Q: An arginine near the C-terminus of the target, a DNA-packaging protein from Lactobacillaceae, is contacted by both chains of an antibody Fv. How is the interface built around it?

The target sequence is: MAVTPEDIKNSLRIDVTADDVMIQQYIDNAKAYVQEAVDSDTDLTQYTQYDFAVSLLTQFWYQNRVIDMQQTPYQVVSMIQQLRGLIS

The starting Fv is: VH: QVQLQQSGPRLVRPSQTLSLTCAISGDSITSFKYTWNWIRQSPSRGLEWLGYTLIIGGVYNDYAVSVKSRITVNPDTSRNQFTLQLNSVTPEDTALYYCARGGKKGEIDYWGQGTLVTVSS VL: QSALTQPASVSGSPGQSITISCTGTSSDIGGYSFVSWYQQHPDKAPKVLLYYVSNRPSGVSSRFSGSKSGNTASLTISGLQAEDQADYHCSSVNINGQRVFGGGTKLTVL

The predicted pose of the binder on its target:
């Protein structure tokens, strides 16, 4: 299932809508990041690893948005490496 | 064209640290497409992957379970090279050591020339 | 002991086809497309022949082909030539991100 701002807010225990547009922008950026790291052209939406990577990366960027964090979480890199082997 | 040039000592005493360097030309160690690997070869164990470094939004390393407690692979982005350090070596670590580039599709497409390291007293 | 099982040796005559098997588990060959094959001549570094099960790098002869079925990958060499006499190694990456190799197969061209 596609990652939504509601999914991110549930994971972070946010109960307001003030950041919904910003969270969606982080989701879109996380999708692009994971897509480019795995493969430019393959539809990744069928893989649960993709949804998991996008969700984790979005949560990480949102939680650290006031700090200049340049890291990719180890778990996201692990999902990227798995996805590289799962696509055909 | 991509070339991997290895350097380092060929004789190491038991209990010491084995250290090797791999210099990369024709490519950048910072490319997120590639892992930078150490692989060794011996008659008793064949080819054995030891670990890699990968730069993707930071440094990510992964190591073979068999050596994880003793190994470090470090990138040096300023010199476009990466190193192997294997601590507490024994004669069982005697092998031909290769550095190698790994791609997104699992290929190991460029190999260094190989360094035969002997662990002996 | 190797994580992937290959026959220790195979032989064939010039012009024949041979197949080298590589058997792993559902956690490596069965679950992922990271199967690769390497040719190694004496005193040389390995050279990639196939990756991602069946992809040939530029410059590798179409006589080399790869496939997998279940937990077993196969390298097929058609039209055997004397220069094909070498060691052949398979490799995969498992669910835990560990790269593993087979024990190697010595091909003799008779």

A: Every structure and binding effect described here is predicted by computation, not measured. Numbering is sequential along each chain, with no antibody scheme applied, and residues without a chain label are the target's.

The arginine is Arg84, near the end of a helix. Heavy-chain Lys104 and light-chain Phe34 lie against it, and the backbone of heavy-chain Phe32 hydrogen-bonds to it. The light chain also covers Gly85 through Ser88, while CDR-H2 meets Thr72, Tyr74, Val77 and Gln81.

Q: What happens with heavy-chain Y60L and K104V together with light-chain Y52V?

A: The variant ranks far worse than the start. Originally, heavy-chain Tyr60 rests on Tyr74 and Val77, heavy-chain Lys104 hydrogen-bonds to the Glu36 backbone, and light-chain Tyr52 bonds to the backbones of Arg84 and Ile87. The smaller, nonpolar replacements cannot make side-chain hydrogen bonds, and no reliable binding mode emerges. This step cannot separate their effects.

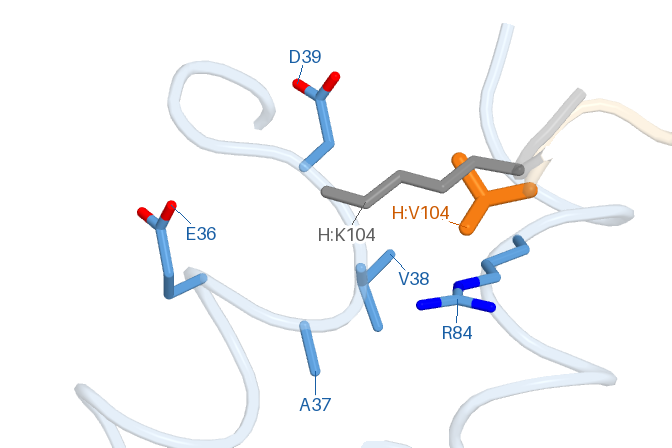
Heavy-chain K104V is overlaid on the earlier pose near Glu36 and Arg84, with the old side chain gray, the new one orange and target residues blue. In every panel, a dashed line is a polar contact in that particular model; only those that persist from model to model count as bonds in the text.

Q: What about light-chain S33N, in CDR-L1?

A: It is expected to enhance affinity greatly, and becomes the best design so far. Asparagine keeps serine's backbone-to-backbone hydrogen bond with Gly85 and adds side-chain bonds to the backbones of Gly85 and Ile87. Its longer amide probably reaches groups left exposed where the helix ends. Nearby, light-chain Tyr32 gains contact with Gln82, and light-chain Tyr52 with Gly85.

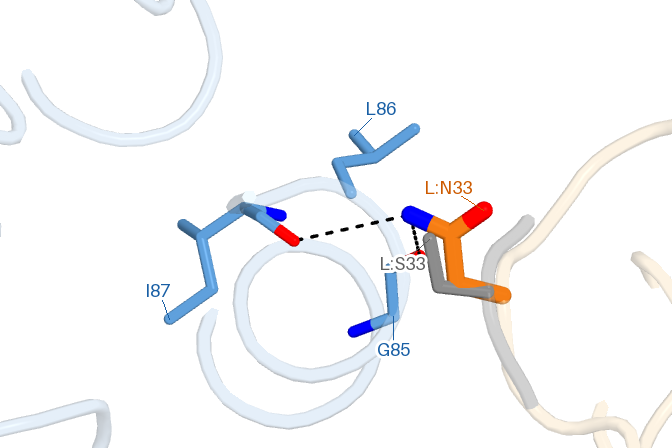
Light-chain S33N is shown with Gly85, Leu86 and Ile87.

Q: And light-chain Y32V, next door?

A: That is computed to be strongly unfavorable against the best design so far. The tyrosine ring spreads across Gln82, Gly85 and Leu86, whereas with valine the Fv cannot be placed with confidence. A short, branched side chain probably cannot cover this stretch of helix, and the tyrosine stays.

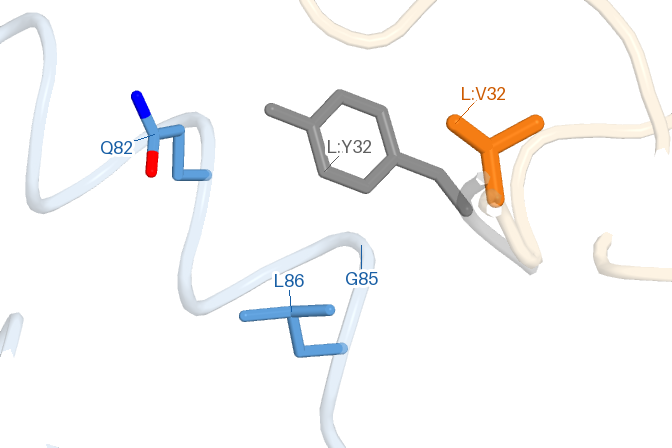
Light-chain Y32V appears beside Gln82, Gly85 and Leu86.

Q: How does light-chain Y52R fare in CDR-L2?

A: It ranks far worse and is dropped. Arginine keeps the hydrogen bond to the Arg84 backbone and lies against Ile87 and Ser88, but loses tyrosine's bond to the Ile87 backbone and its contact with Gly85. Light-chain Asn33 also loses its side-chain bond to Gly85. The rigid ring may organize this network better than a flexible, charged side chain.

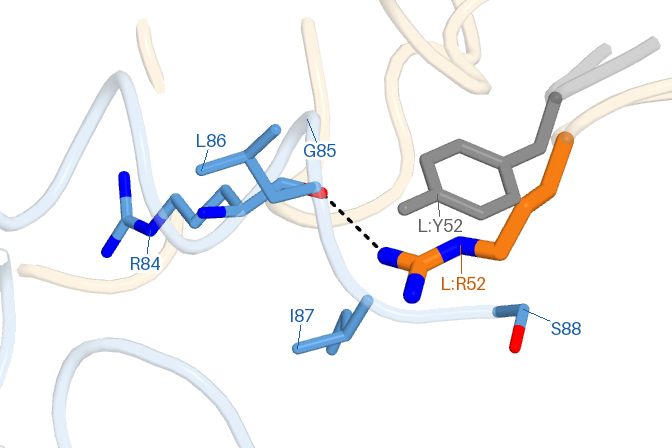
Light-chain Y52R is drawn with the target stretch from Arg84 to Ser88.

Q: Suppose heavy-chain L54F is combined with light-chain Y32R and F34Y?

A: The combination is expected to reduce affinity sharply, so it is not kept. Beforehand, heavy-chain Leu54 only grazes Val77 and Gln81, light-chain Tyr32 covers the helix end, and light-chain Phe34 sits on Arg84 and Gly85. The variant has no dependable pose. Added bulk or the lost tyrosine ring could be responsible, but neither is isolated.

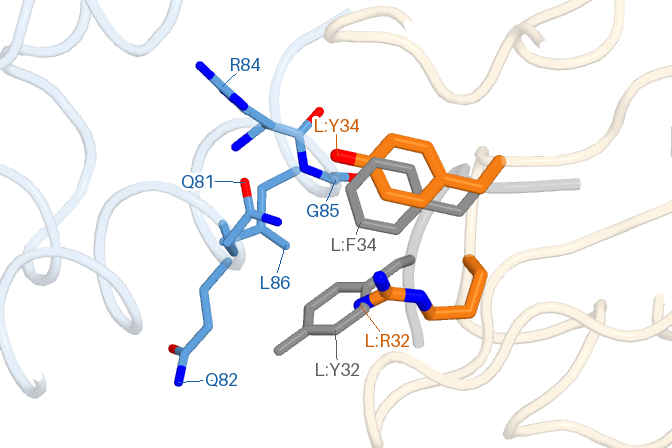
Light-chain F34Y and Y32R are shown near Gln82, Arg84, Gly85 and Leu86.

Q: What does heavy-chain G102V do in CDR-H3?

A: It ranks better, and joins light-chain S33N in the best design so far. Neither glycine nor valine makes a lasting contact with the target, so the contacts do not explain the gain. Valine allows fewer backbone conformations and might steady the loop, though that is conjecture.

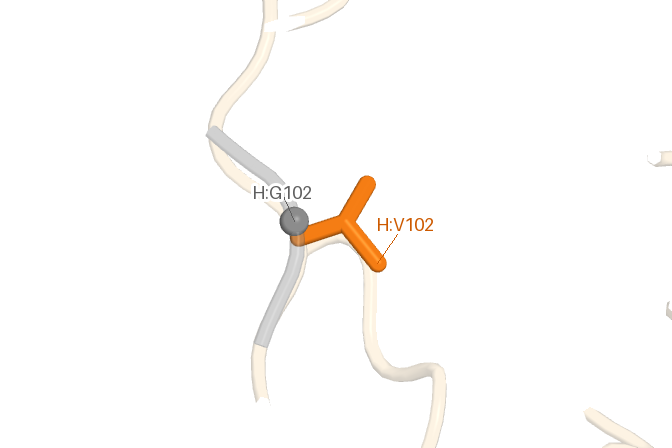
Heavy-chain G102V is shown with no target residue near enough to draw.

Q: How about heavy-chain F32T with light-chain Y32F and N33S?

A: This step is computed to be highly unfavorable and is discarded. It removes the heavy-chain ring that lies on Glu36 and Ala37, takes the hydroxyl from light-chain Tyr32, and gives up the asparagine that bonds to Gly85 and Ile87. No convincing complex is predicted. The return to serine probably contributes, given the earlier comparison at that position, but the other substitutions may matter too.

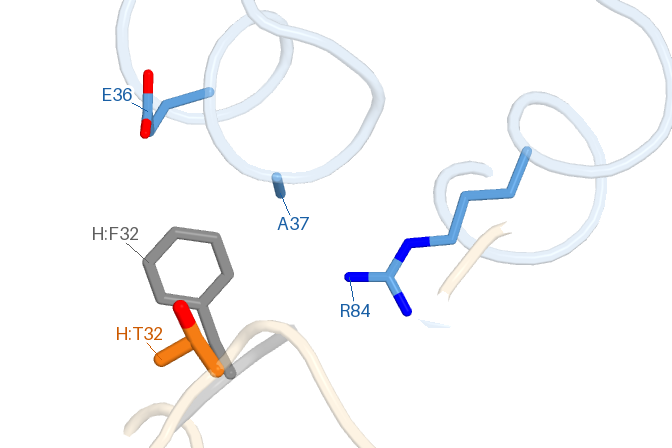
Heavy-chain F32T is overlaid on the earlier pose beside Glu36, Ala37 and Arg84.

Q: What comes of heavy-chain Y60S, in CDR-H2?

A: It ranks worse, and is not carried forward. In the best design so far, this tyrosine hydrogen-bonds to the Thr72 backbone and touches Thr72, Tyr74 and Val77. Serine reaches only Val77. Heavy-chain Ile56 picks up contact with Tyr33, apparently too little to make up the difference.

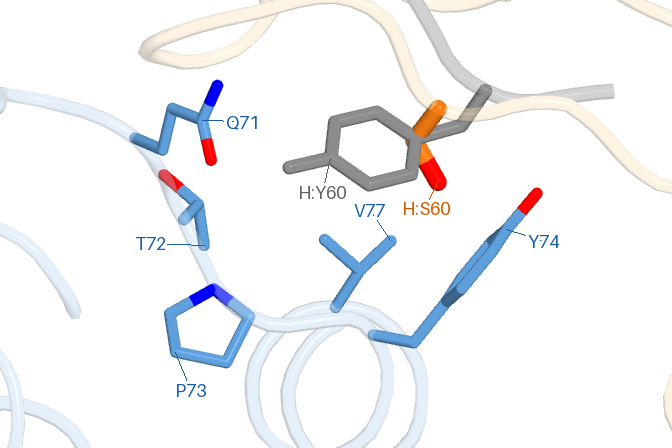
Heavy-chain Y60S appears with Thr72, Tyr74 and Val77.

Q: And heavy-chain K104L, in CDR-H3?

A: Leucine is expected to reduce affinity greatly, so lysine stays. Lysine lies along Arg84 and donates a hydrogen bond to the Glu36 backbone. Leucine offers hydrocarbon but no side-chain donor, and the binding mode becomes uncertain. Removing a positive charge beside an arginine might look helpful, yet the amine's bond seems to outweigh any repulsion.

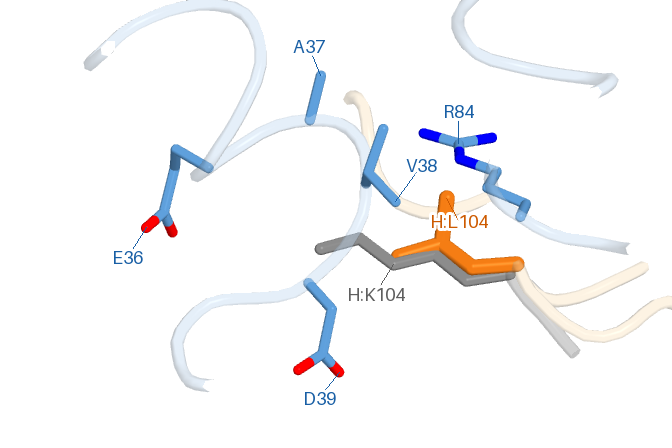
Heavy-chain K104L is overlaid on the earlier pose near Glu36, Asp39 and Arg84.

Q: What about its neighbor, with heavy-chain K105Y?

A: That ranks far worse and is set aside. This lysine only brushes Asp39 and Ile87, yet the tyrosine variant has no trustworthy placement. Such light contacts do not explain so large an effect. Losing a longer-range attraction to Asp39 is one possibility, and crowding by the ring is another.

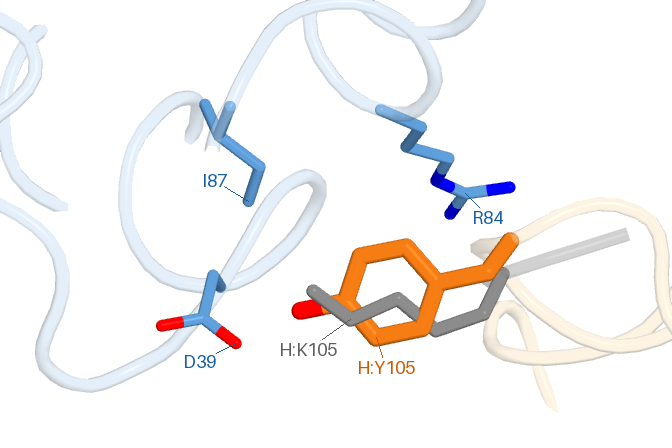
Heavy-chain K105Y is overlaid on the earlier pose with Asp39, Arg84 and Ile87.

Q: How do heavy-chain I56Q and Y60H perform alongside light-chain F34M?

A: Together they are computed to be strongly unfavorable, and none is kept. Heavy-chain Gln56 trades isoleucine's contact with Val77 for a hydrogen bond to Tyr33. Heavy-chain His60 retains most of tyrosine's contacts but no longer packs against Thr72, and light-chain Met34 still covers Arg84 and Gly85.

Elsewhere, light-chain Tyr32 gains bonds to the Gln81 and Gln82 backbones and light-chain Ile95 meets Gln82, while heavy-chain Phe32 loses its backbone bond to Arg84. New hydrogen bonds must replace bonds to water, so they may not repay the lost packing. No single substitution can be blamed.

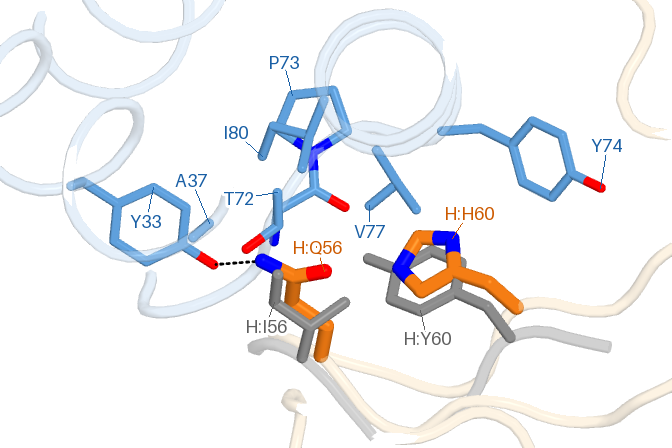
Heavy-chain Y60H and I56Q are drawn with Tyr33, Thr72, Tyr74 and Val77.

Q: What is the outcome of heavy-chain K104M?

A: It ranks far worse, leaving the best design so far unchanged. The Fv adopts a different pose. In place of lysine's contacts with Glu36 and Arg84, methionine lies against the target's Leu56, Phe60 and Pro73 and makes a backbone-to-backbone bond with Tyr74. Methionine comes close to lysine in length, so this result and the leucine one suggest that the charged, hydrogen-bonding tip matters.

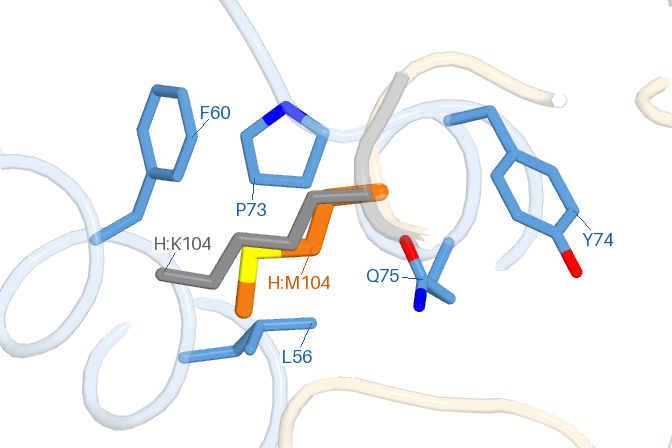
Heavy-chain K104M is shown near the target's Leu56, Phe60, Pro73 and Tyr74, with the old binder overlaid on the new pose.

Q: And heavy-chain F32E, in CDR-H1?

A: This substitution is expected to reduce affinity markedly and is rejected. Phenylalanine rests on Glu36 and Ala37 with its backbone bonded to Arg84, but glutamate holds no consistent contact. The pose shifts, costing heavy-chain Ile56 its bond to Thr72, heavy-chain Tyr60 its packing there, and light-chain Asn33 its side-chain bond to Gly85. A carboxylate probably suits neither the nonpolar Ala37 nor the acidic Glu36.

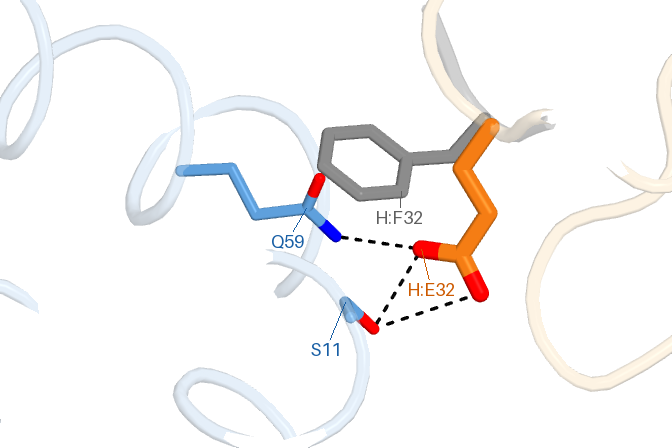
Heavy-chain F32E is shown with Ser11 and Gln59, with the old binder overlaid on the new pose.

Q: What does heavy-chain T35M do in the same loop?

A: It ranks about the same, so threonine remains. Both side chains only skim Gln81, and the longer methionine appears to find nothing more to grip.

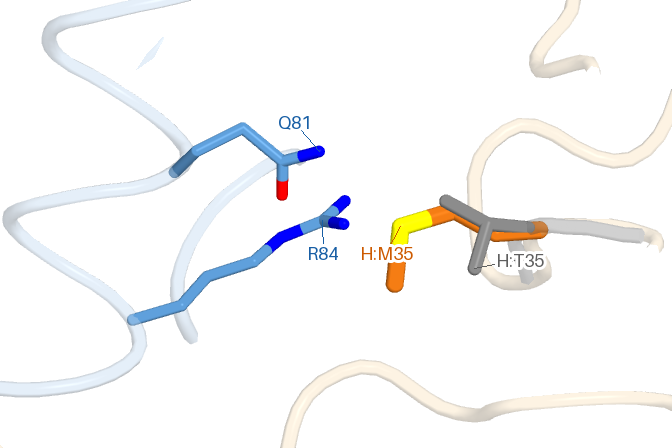
Heavy-chain T35M appears beside Gln81 and Arg84.

Q: What about heavy-chain F32M and Y60T with light-chain G97L?

A: The set is computed to be favorable, and all three enter the best design so far. In CDR-L3, where glycine has no lasting contact, light-chain Leu97 settles against Ser78, Gln81 and Gln82. Heavy-chain Met32 preserves phenylalanine's packing on Glu36 and Ala37 and its backbone bond to Arg84. Heavy-chain Thr60 lets go of Thr72 but holds Val77 and, unlike serine, Tyr74. The charge of heavy-chain Lys104 also comes close to Arg84. The leucine's new contact surface is a plausible source of the gain, but no variant tests it alone.

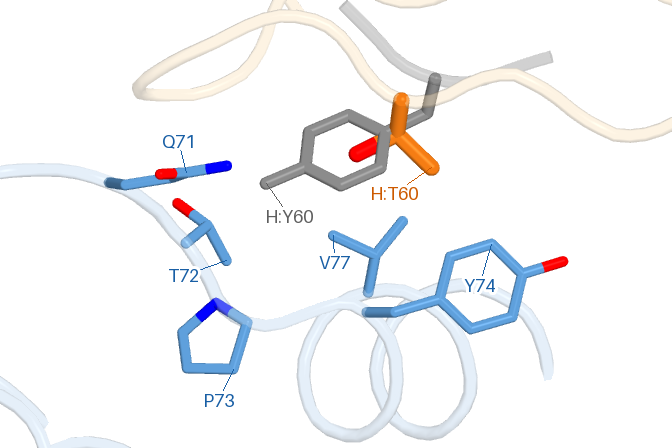
Heavy-chain Y60T is drawn with Thr72, Tyr74 and Val77.

Q: How does heavy-chain G57N fare in CDR-H2?

A: It ranks far worse, and glycine is retained. Asparagine keeps the backbone-to-backbone bond with Thr72 and adds both packing and a hydrogen bond with Tyr33, so the contacts do not account for the loss. The loop may need a backbone shape that glycine adopts more easily.

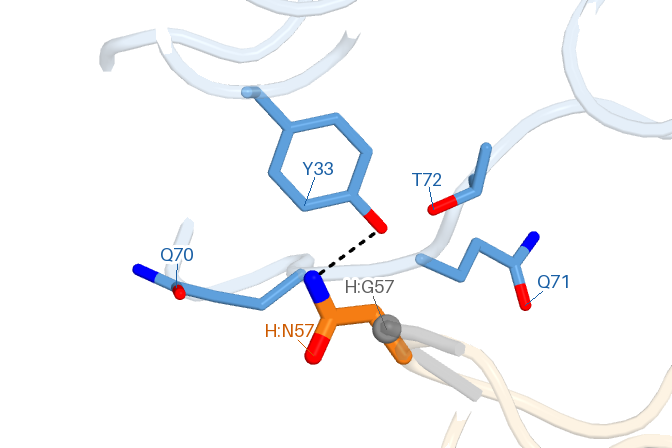
Heavy-chain G57N is shown with Tyr33, Gln70, Gln71 and Thr72.

Q: Which design is best overall?

A: It carries heavy-chain F32M, Y60T and G102V with light-chain S33N and G97L. It ranks far better than the start, and its interface is predicted with confidence.

Its sequence is: VH: QVQLQQSGPRLVRPSQTLSLTCAISGDSITSMKYTWNWIRQSPSRGLEWLGYTLIIGGVTNDYAVSVKSRITVNPDTSRNQFTLQLNSVTPEDTALYYCARVGKKGEIDYWGQGTLVTVSS VL: QSALTQPASVSGSPGQSITISCTGTSSDIGGYNFVSWYQQHPDKAPKVLLYYVSNRPSGVSSRFSGSKSGNTASLTISGLQAEDQADYHCSSVNINLQRVFGGGTKLTVL

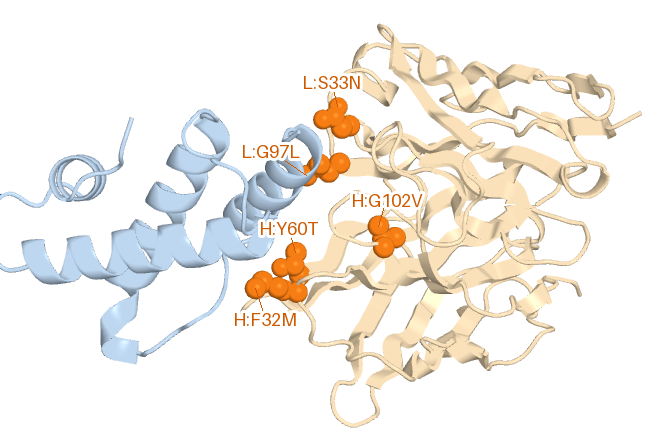
The whole final complex shows the target in pale blue, the binder in pale orange and side chains that differ from the start as orange spheres.

Q: So what does this target want from a binder?

A: The predictions favor hydrogen bonds to the backbone from Arg84 to Ile87, surrounded by aromatic packing. Light-chain Asn33 and Tyr52 supply the bonds, with light-chain Tyr32 and Phe34 covering the helix end. They also favor heavy-chain Lys104 reaching the Glu36 backbone, and a sizeable nonpolar residue, phenylalanine or methionine, at heavy-chain position 32.

Along the helix, heavy-chain Tyr52 bonds to Gln81, heavy-chain Ile56 covers Val77, and heavy-chain position 60 appears best filled by a side chain touching both Tyr74 and Val77. Light-chain Leu97 extends this surface, though it is supported only in combination. Heavy-chain Gly57, Val102 and Lys105 are preferred for reasons the contacts leave open.

The predictions argue against an acid at heavy-chain position 32, nonpolar replacements for heavy-chain Lys104, and trading light-chain Tyr32 for valine or light-chain Tyr52 for arginine. They also warn against assuming that extra hydrogen bonds alone make a better design.